# Fitting a nanobody to an anticodon-binding domain

How does a binder cover greasy side chains when charged ones lie right beside them? That was the chemical problem at this site, where leucine, isoleucine and phenylalanine sat among lysines and glutamates. The target was an anticodon-binding domain-containing protein from the Parcubacteria group, and the binder was a nanobody.

Target sequence: MGSYGIGIGRLMGTIVELFADDKGLIWPESVAPFKLHIIELPSNKIEVKKMAEKIYKKVGEANVLYDDRDLRAGEKFADADLLGVPIQIIVSEKNIDSGKLELKNRKTGETKMISESEIDNLF

Starting nanobody: QVQLVESGGGLVQAGGSLRLSCTASGYLDSDAYRAWYRQAPGKERELVAAIGRVGRIKYADSVKGRFTISRDNTKNTVSLQMDSLKPEDTAVYYCNAQQLRLDPLEFVEFWGQGTQVTVSS

Predicted complex (target, then binder):
């Protein structure tokens, strides 16, 4: 049995030193394992889940990390920071009635309100 | 910064074909959203065809089956093959590109100057 784990662990250590902050990974877009992280916040409104699933299907499973777990928002945000997909979309009850979503840059923390049509024009 | 240059427009008889080309100069991601719009006199600009970052392709219902969008990432060029042209396809055709910049976080949109397509009966 070779030293497979040691080689992989050393590579991951190098990536963390170059592309990380105190909250987790920050993948450069060119090598990120996903183009988009969809964070579905907990809600009793079915429209939140419907919108998140709609975006997921449009952009495609291979391109998207979709967090539809039954967890609190803070837990999902902590995991998103750890995993470090550079572009995040947050689907929340407070914005769903206006047809808006929150776009976030993982590296800087900057956010921007966007519409579904703006997502359609990107992916 | 980014300039989009269209070519391939002209006058063609109904039933004929044209191929439009749009080349980007300056920095534009090779997988950026690229689209063709058109505007006929007295009408609003409308989407004709688009190809997105993950390769999603959209067509206006009026052109499905007749028009084909394609992209050549090595030349940063998008093309629109237009077959079975009709007089109602007469318009100025505009190349469009959109990309998301991350720092600062902003959508950036670029337009070409347009190329005339005239389809005579």
């Amino acid at each position: 049995m070779g030293s497979y784990g040691i080689g992989i662990g050393r590579l991951m250590g190098t990536i963390v030193e170059l592309f990380a902050d105190d909250k987790g990974l920050i993948w450069p877009e060119s090598v990120a394992p996903f183009k988009l992280h969809i964070i579905e916040l907990p809600s009793n409104k079915i429209e939140v889940k419907k919108m998140a699933e709609k975006i997921y299907k449009k952009v495609g499973e291979a391109n998207v990390l979709y967090d539809d777990r039954d967890l609190r928002a803070g837990e999902k945000f902590a995991d998103a920071d750890l995993l470090g997909v550079p572009i995040q979309i947050i689907v929340s009850e407070k914005n769903i009635d206006s047809g808006k979503l929150e776009l976030k840059n993982r590296k800087t923390g900057e956010t921007k309100m966007i519409s579904e049509s703006e997502i359609d024009n990107l992916f | 910064q980014v300039q989009l240059v269209e070519s391939g427009g002209g006058l063609v008889q109904a039933g004929g074909s044209l191929r439009l080309s749009c080349t980007a100069s300056g920095y534009l991601d090779s997988d950026a959203y690229r689209a063709w719009y058109r505007q006929a006199p007295g009408k609003e600009r409308e989407l004709v065809a688009a190809i997105g970052r993950v390769g999603r392709i959209k067509y206006a219902d009026s052109v499905k089956g007749r028009f084909t969008i394609s992209r050549d990432n090595t030349k940063n060029t998008v093309s629109l093959q237009m077959d079975s042209l009709k007089p109602e396809d007469t318009a100025v055709y505009y190349c469009n590109a959109q990309q998301l910049r991350l720092d600062p976080l902003e959508f950036v949109e670029f337009w070409g100057q347009g190329t005339q397509v005239t389809v005579s009966s």

Numbering runs sequentially along each chain, not by an antibody scheme. All structures and binding effects here were computed, and none was measured. Each candidate carried substitutions in the nanobody and was compared with the working design, the best one up to that point.

## 1. Positions 56 and 103

We begin with arginine 56 to serine and aspartate 103 to serine. Arg56, in CDR2, lay against target Lys58 and Phe123 and hydrogen-bonded to the backbone of that lysine. Asp103, in CDR3, grazed target Asn105 and Thr108.

Predicted affinity was lower. Ser103 kept the faint contacts, but Ser56 only brushed target Phe123, so arginine's lost reach was the likelier cause.

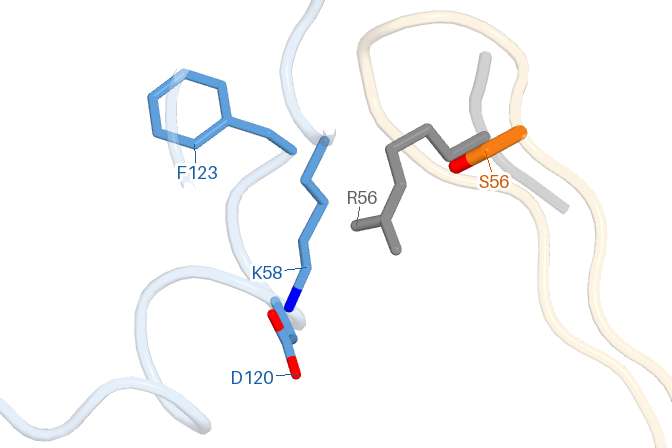
Arginine 56 to serine near target Lys58, Asp120 and Phe123, with the old side chain gray, the new one orange and the target blue. Only one of the repeated predictions is pictured each time, with dashes for its possible hydrogen bonds; the text follows the consensus of the predictions, so the two can differ.

## 2. Positions 52 and 105

Next came glycine 52 to tyrosine and leucine 105 to tryptophan. Gly52 skimmed target Leu122 and Phe123. Leu105 rested along the target from Leu103 to Asn105 and at Glu110 and Thr111, its backbone hydrogen-bonded to Glu110.

The calculation disfavored the pair. Tyr52 reached target Asp120 and Asn121, and Trp105 reached target Ile87, but the backbone bond vanished and neighboring contacts loosened. The rings may have been too bulky.

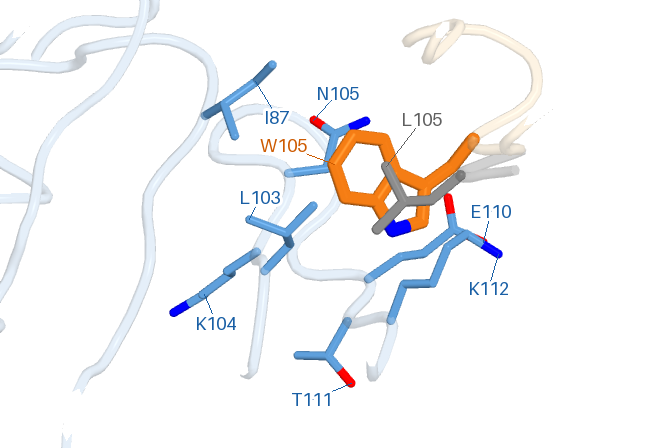
Leucine 105 to tryptophan among target Ile87, Leu103, Lys104, Glu110 and Lys112.

## 3. Positions 98 and 103

This candidate changed glutamine 98 to isoleucine and aspartate 103 to glycine. Both original residues sat at the margin, Gln98 by target Asn121 and Asp103 by target Asn105 and Thr108.

It came out lower in predicted affinity. Ile98 still only grazed target Asn121, and Gly103 lost touch with target Thr108. These small shifts did not clearly explain the result.

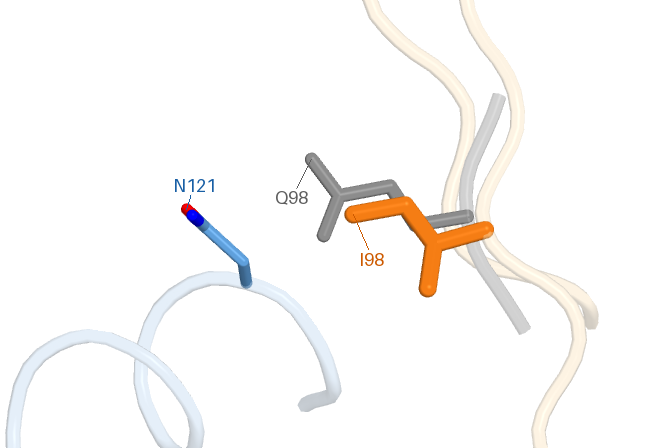
Glutamine 98 to isoleucine beside target Asn121.

## 4. Positions 31 and 33

In CDR1, the substitutions were aspartate 31 to glutamate and tyrosine 33 to tryptophan. Asp31 formed a salt bridge with target Lys35, and Tyr33 leaned on target Asn121.

Predicted affinity fell, although both new residues kept those interactions. The contacts offered no clear reason, but neither larger side chain found another partner.

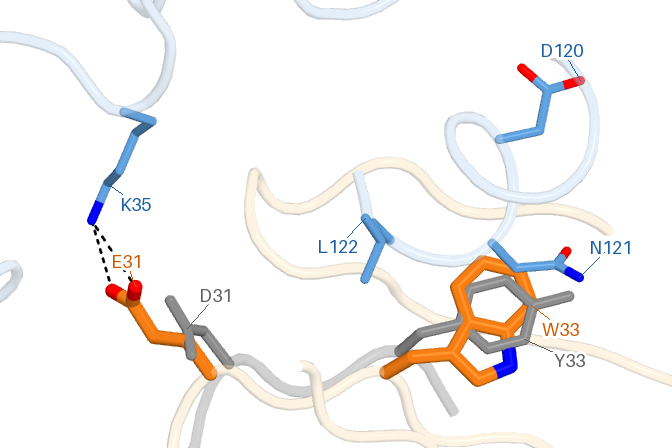
Tyrosine 33 to tryptophan and aspartate 31 to glutamate near target Lys35 and Asn121.

## 5. Positions 55 and 104

Now consider glycine 55 to phenylalanine and proline 104 to histidine. Gly55 made slight contact with target Phe123, as did Pro104 with target Glu110.

This candidate was strongly disfavored by the calculation, which yielded no reliable bound arrangement. Glycine permits unusual backbone angles and proline restricts them, so either might have been shaping its loop.

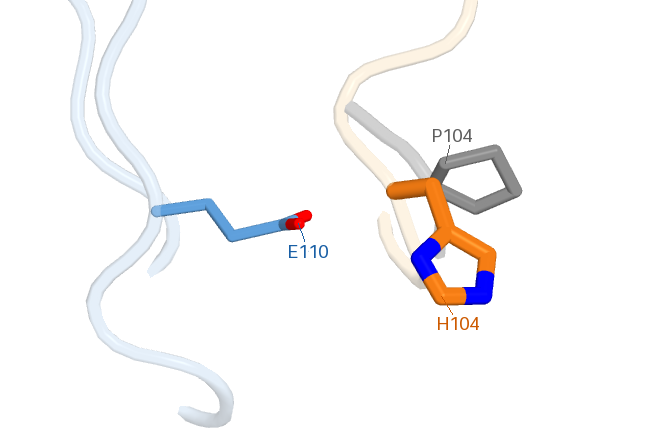
Proline 104 to histidine beside target Glu110.

## 6. Positions 33 and 107

Here tyrosine 33 to histidine accompanied phenylalanine 107 to isoleucine. Tyr33 touched target Asn121, while Phe107 spread across target Leu103, Lys112, Ile114, Glu118 and Leu122.

Predicted affinity was higher, and this became the working design. His33 added a hydrogen bond to the backbone of target Asn121, while Ile107 retained only target Leu122. Binder Arg56 and Lys58 also engaged target Asp120. The new polar interactions plausibly outweighed the lost packing, though neither substitution could be credited alone.

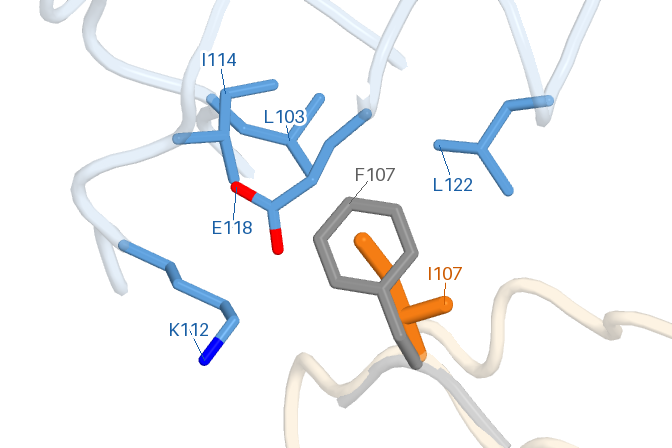
Phenylalanine 107 to isoleucine near target Leu103, Lys112, Ile114, Glu118 and Leu122.

## 7. Positions 53 and 54

Within CDR2 came arginine 53 to leucine and valine 54 to tryptophan. Arg53 formed a salt bridge with target Glu29, shared a backbone hydrogen bond with target Leu122, and lay against that residue and Phe123. Val54 contacted target Lys35, Val59, Asn63 and Phe123.

Predicted affinity was essentially unchanged, so the working design stayed. Both new residues met target Phe123, but the salt bridges to target Glu29 and Asp120 disappeared. Added CDR3 packing may have compensated.

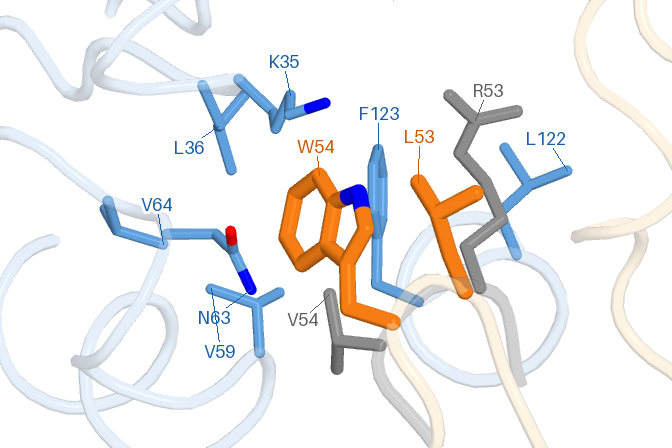
Valine 54 to tryptophan and arginine 53 to leucine near target Lys35, Asn63, Leu122 and Phe123.

## 8. Positions 31 and 100

Aspartate 31 to glutamate returned, now with leucine 100 to glycine. Asp31 by this point only brushed target Lys35, and Leu100 sat against target Ile87.

Predicted affinity dropped sharply, and the complex could not be modelled with confidence. Glycine removed a hydrophobic side chain and probably loosened CDR3, although Glu31 may have contributed.

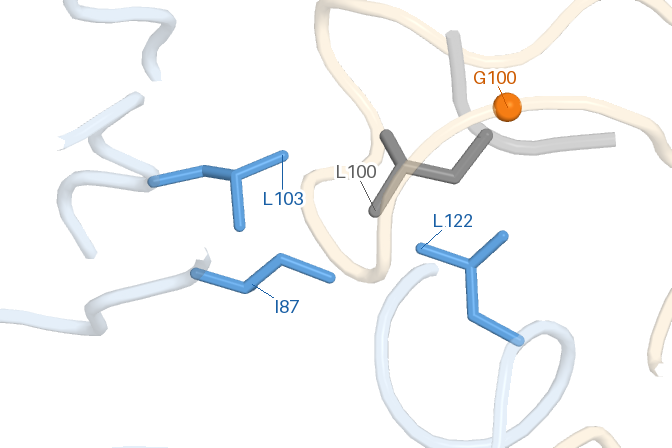
Leucine 100 to glycine, laid onto the earlier design's pose, near target Ile87, Leu103 and Leu122.

## 9. Positions 104 and 105

The next pair was proline 104 to serine and leucine 105 to isoleucine. Pro104 skimmed target Glu110. Leu105 covered target Leu103, Lys104 and Glu110 through Lys112, keeping its backbone bond.

The calculation heavily disfavored it and gave no dependable pose. Isoleucine branches closer to the backbone than leucine, and serine is more flexible than proline, so either could have distorted this stretch.

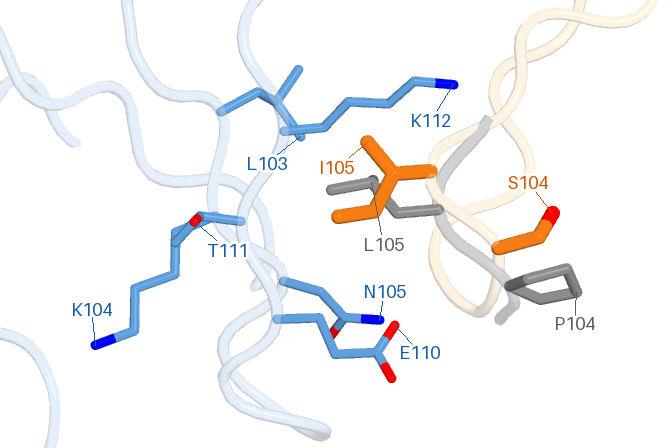
Leucine 105 to isoleucine and proline 104 to serine near target Leu103, Lys104, Glu110 and Lys112.

## 10. Positions 98 and 103

These positions were revisited with glutamine 98 to leucine and aspartate 103 to glutamate. Gln98 still hovered by target Asn121, and Asp103 by target Asn105 and Thr108.

The calculation favored this candidate, making it the working design. Leu98 settled against target Asn121, which isoleucine had only grazed. Glu103 contacted target Thr108 and formed a salt bridge with target Lys107. Its extra methylene apparently supplied reach that aspartate, serine and glycine lacked, though the gain belonged to the pair.

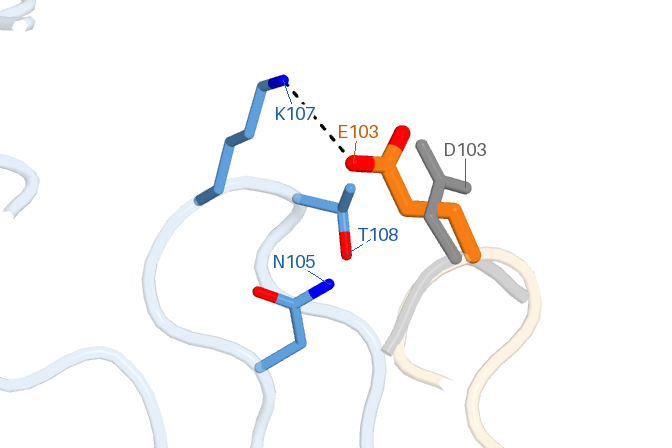
Aspartate 103 to glutamate near target Asn105, Lys107 and Thr108.

## 11. Positions 53 and 105

Then came arginine 53 to tyrosine and leucine 105 to alanine. Arg53 linked target Glu29, Leu122 and Phe123, while Leu105 lay across the target strands bearing Leu103 and Glu110.

Predicted affinity was far lower, with no trustworthy structure to inspect. Since leucine had been tolerated at 53, suspicion fell on alanine being too small at 105, but a poorly fitting Tyr53 remained possible.

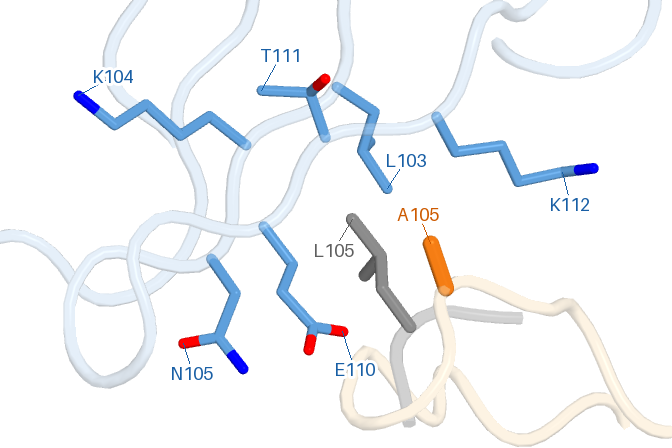
Leucine 105 to alanine near target Leu103, Lys104, Glu110, Thr111 and Lys112.

## 12. Positions 100 and 102

This candidate combined leucine 100 to tyrosine with leucine 102 to asparagine. Leu100 touched target Ile87. Leu102 rested on target Glu29, its backbone hydrogen-bonded to target Asn105.

It was strongly disfavored by the calculation, and its placement was uncertain. Tyrosine may have crowded the hydrophobic patch, or asparagine may have been too polar beside it.

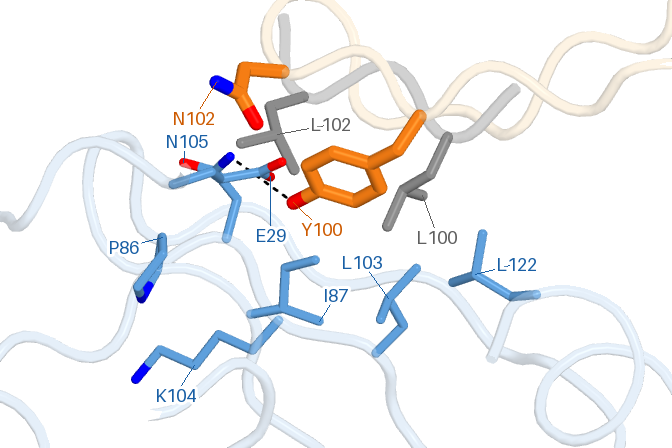
Leucine 100 to tyrosine and leucine 102 to asparagine near target Glu29, Ile87, Leu103 and Asn105.

## 13. Positions 103 and 104

Now take glutamate 103 to lysine and proline 104 to valine. Glu103 contacted target Thr108 and paired with target Lys107, while Pro104 lightly touched target Glu110.

A large fall in predicted affinity followed. Lys103 merely brushed target Asn105, Val104 had no consistent partner, and binder Leu105 lost its backbone bond to target Glu110. Charge reversal and the loss of proline probably both unsettled the loop.

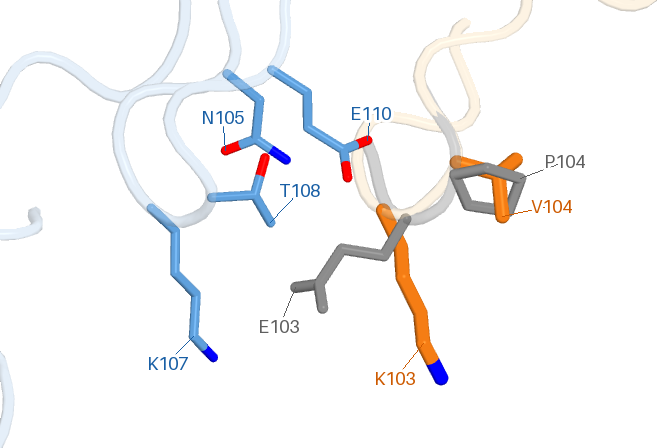
Glutamate 103 to lysine and proline 104 to valine near target Asn105, Lys107, Thr108 and Glu110.

## 14. Positions 102 and 106

Leucine 102 to tyrosine was tried with glutamate 106 to aspartate. Leu102 contacted target Glu29 and Asn105, and Glu106 grazed target Lys112.

The calculation showed no real preference, and the working design stood. Tyr102 hydrogen-bonded to target Glu29 and reached target Pro86 and Ile87, while Asp106 formed a salt bridge with target Lys112. Binder Asp31, however, approached target Glu29, and that repulsion may have offset the gains.

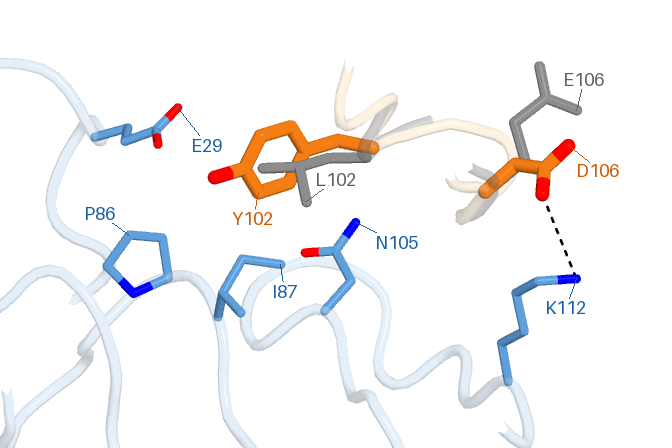
Leucine 102 to tyrosine and glutamate 106 to aspartate near target Glu29, Pro86, Ile87 and Lys112.

## 15. Positions 52 and 53

Back in CDR2 came glycine 52 to serine and arginine 53 to isoleucine. Both original residues met target Leu122 and Phe123, Gly52 only faintly, and Arg53 also paired with target Glu29.

Predicted affinity held about level, and neither substitution was kept. Ile53 preserved the packing and the backbone bond to target Leu122. Ser52 hydrogen-bonded to the backbone of target Phe123, perhaps making up for the missing salt bridge.

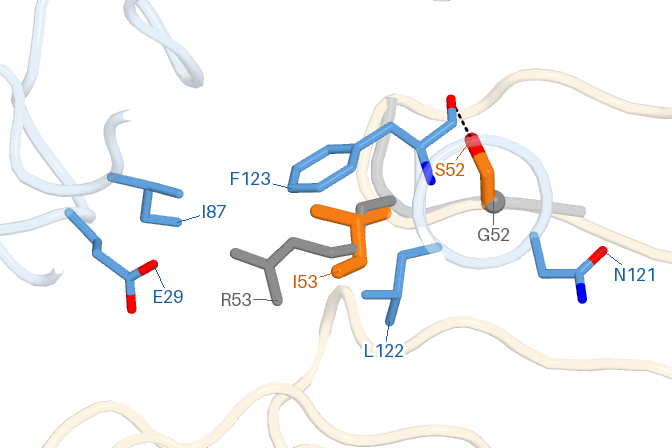
Arginine 53 to isoleucine and glycine 52 to serine near target Glu29, Leu122 and Phe123.

## 16. Positions 33 and 99

The substitutions here were histidine 33 to lysine and glutamine 99 to aspartate. His33 touched target Asn121 and hydrogen-bonded to its backbone. Gln99 had no persistent partner on the target.

Predicted affinity rose, giving a new working design. Lys33 hydrogen-bonded to target Asn121 and lay against target Leu122, a plausible use of a polar tip on a long hydrocarbon stem. Binder Arg53 also reached target Ile87. Asp99 stayed clear of the target, though an indirect contribution was possible.

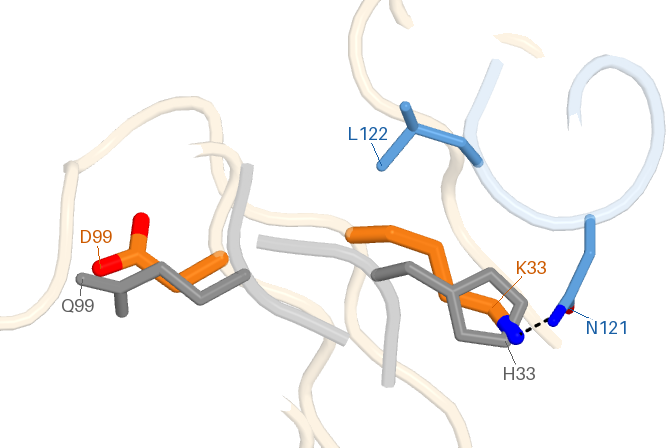
Histidine 33 to lysine and glutamine 99 to aspartate near target Asn121 and Leu122.

## 17. Positions 56 and 102

Arginine 56 to glutamine was paired with leucine 102 to phenylalanine. Arg56 touched target Lys58 and Val59, bonded to the backbones of target Lys58 and Asp120, and formed a salt bridge with the latter. Leu102 still met target Glu29 and Asn105.

The calculation disfavored this candidate. Phe102 added contact with target Ile87, but Gln56 engaged only target Phe123. As with serine, losing arginine's length and charge seemed the likelier cause.

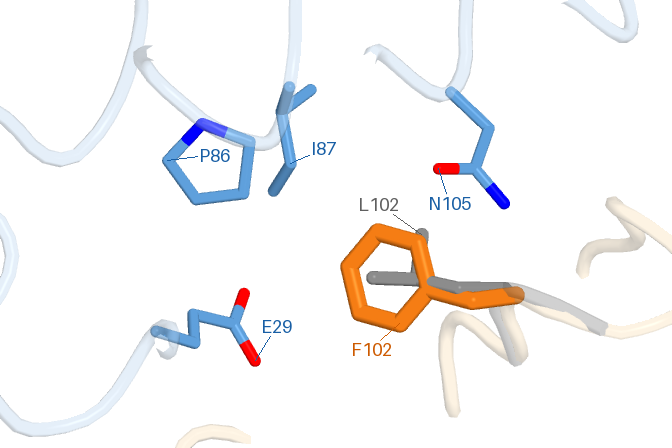
Leucine 102 to phenylalanine near target Glu29, Pro86, Ile87 and Asn105.

## 18. Positions 33 and 53

Consider lysine 33 to tyrosine with arginine 53 to alanine. Lys33 engaged target Asn121 and Leu122. Arg53 paired with target Glu29, covered target Ile87 and Phe123, and bonded to the backbone of target Leu122.

The result was lower predicted affinity. Tyr33 touched target Asn121 without a hydrogen bond. Ala53 kept the backbone bond and target Phe123 but lost target Glu29 and Ile87. Either loss could have mattered.

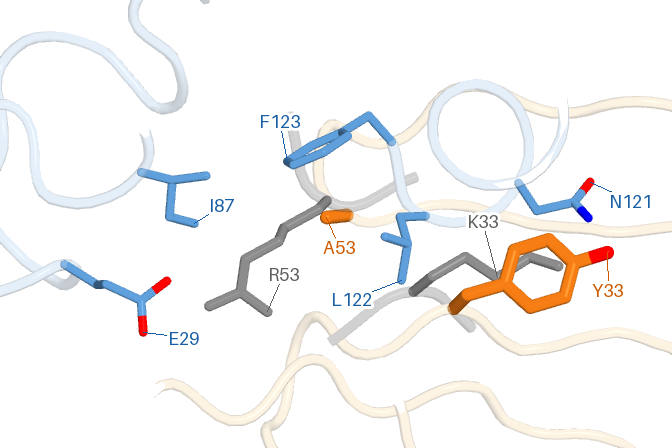
Arginine 53 to alanine and lysine 33 to tyrosine near target Glu29, Ile87, Asn121, Leu122 and Phe123.

## What the predictions favored

Candidate 16 was the best overall, with a confidently modelled interface and a predicted affinity far higher than at the start. It carried tyrosine 33 to lysine, glutamine 98 to leucine, glutamine 99 to aspartate, aspartate 103 to glutamate and phenylalanine 107 to isoleucine.

Final nanobody: QVQLVESGGGLVQAGGSLRLSCTASGYLDSDAKRAWYRQAPGKERELVAAIGRVGRIKYADSVKGRFTISRDNTKNTVSLQMDSLKPEDTAVYYCNALDLRLEPLEIVEFWGQGTQVTVSS

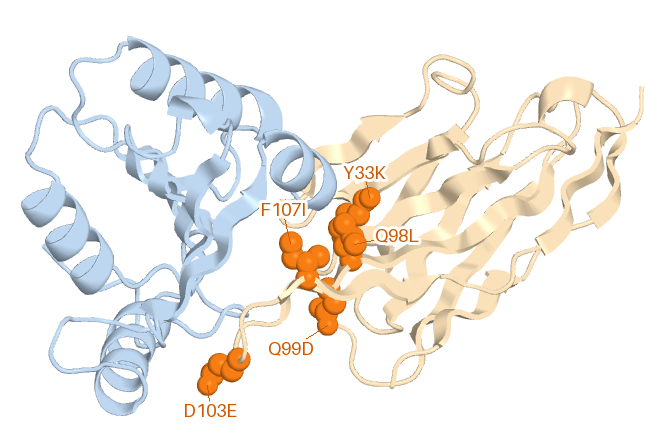
The whole final complex, with the target pale blue, the binder pale orange and side chains that differ from the start as orange spheres.

Because substitutions came in pairs, preferences at single positions remained inferences. The predictions favored an aliphatic CDR3 face, with Leu100 over target Ile87, Leu103 and Leu122, Leu105 across the neighboring strands, and Leu98 and Ile107 against target Leu122. Binder position 102 accepted leucine or tyrosine.

Around that face, they favored long, complementary side chains: Glu103 toward target Lys107, Lys33 toward target Asn121, and binder Arg56 and Lys58 toward target Asp120. Beside Val54, position 53 appeared to need a substantial side chain over target Phe123, with arginine's salt bridge dispensable in some pairings.

The changes to avoid, as far as the calculation could tell, were replacing binder Pro104, Leu100 or Leu105, shortening Arg56, or putting glutamate at 31, a large ring at 33, 52 or 55, or a positive charge at 103.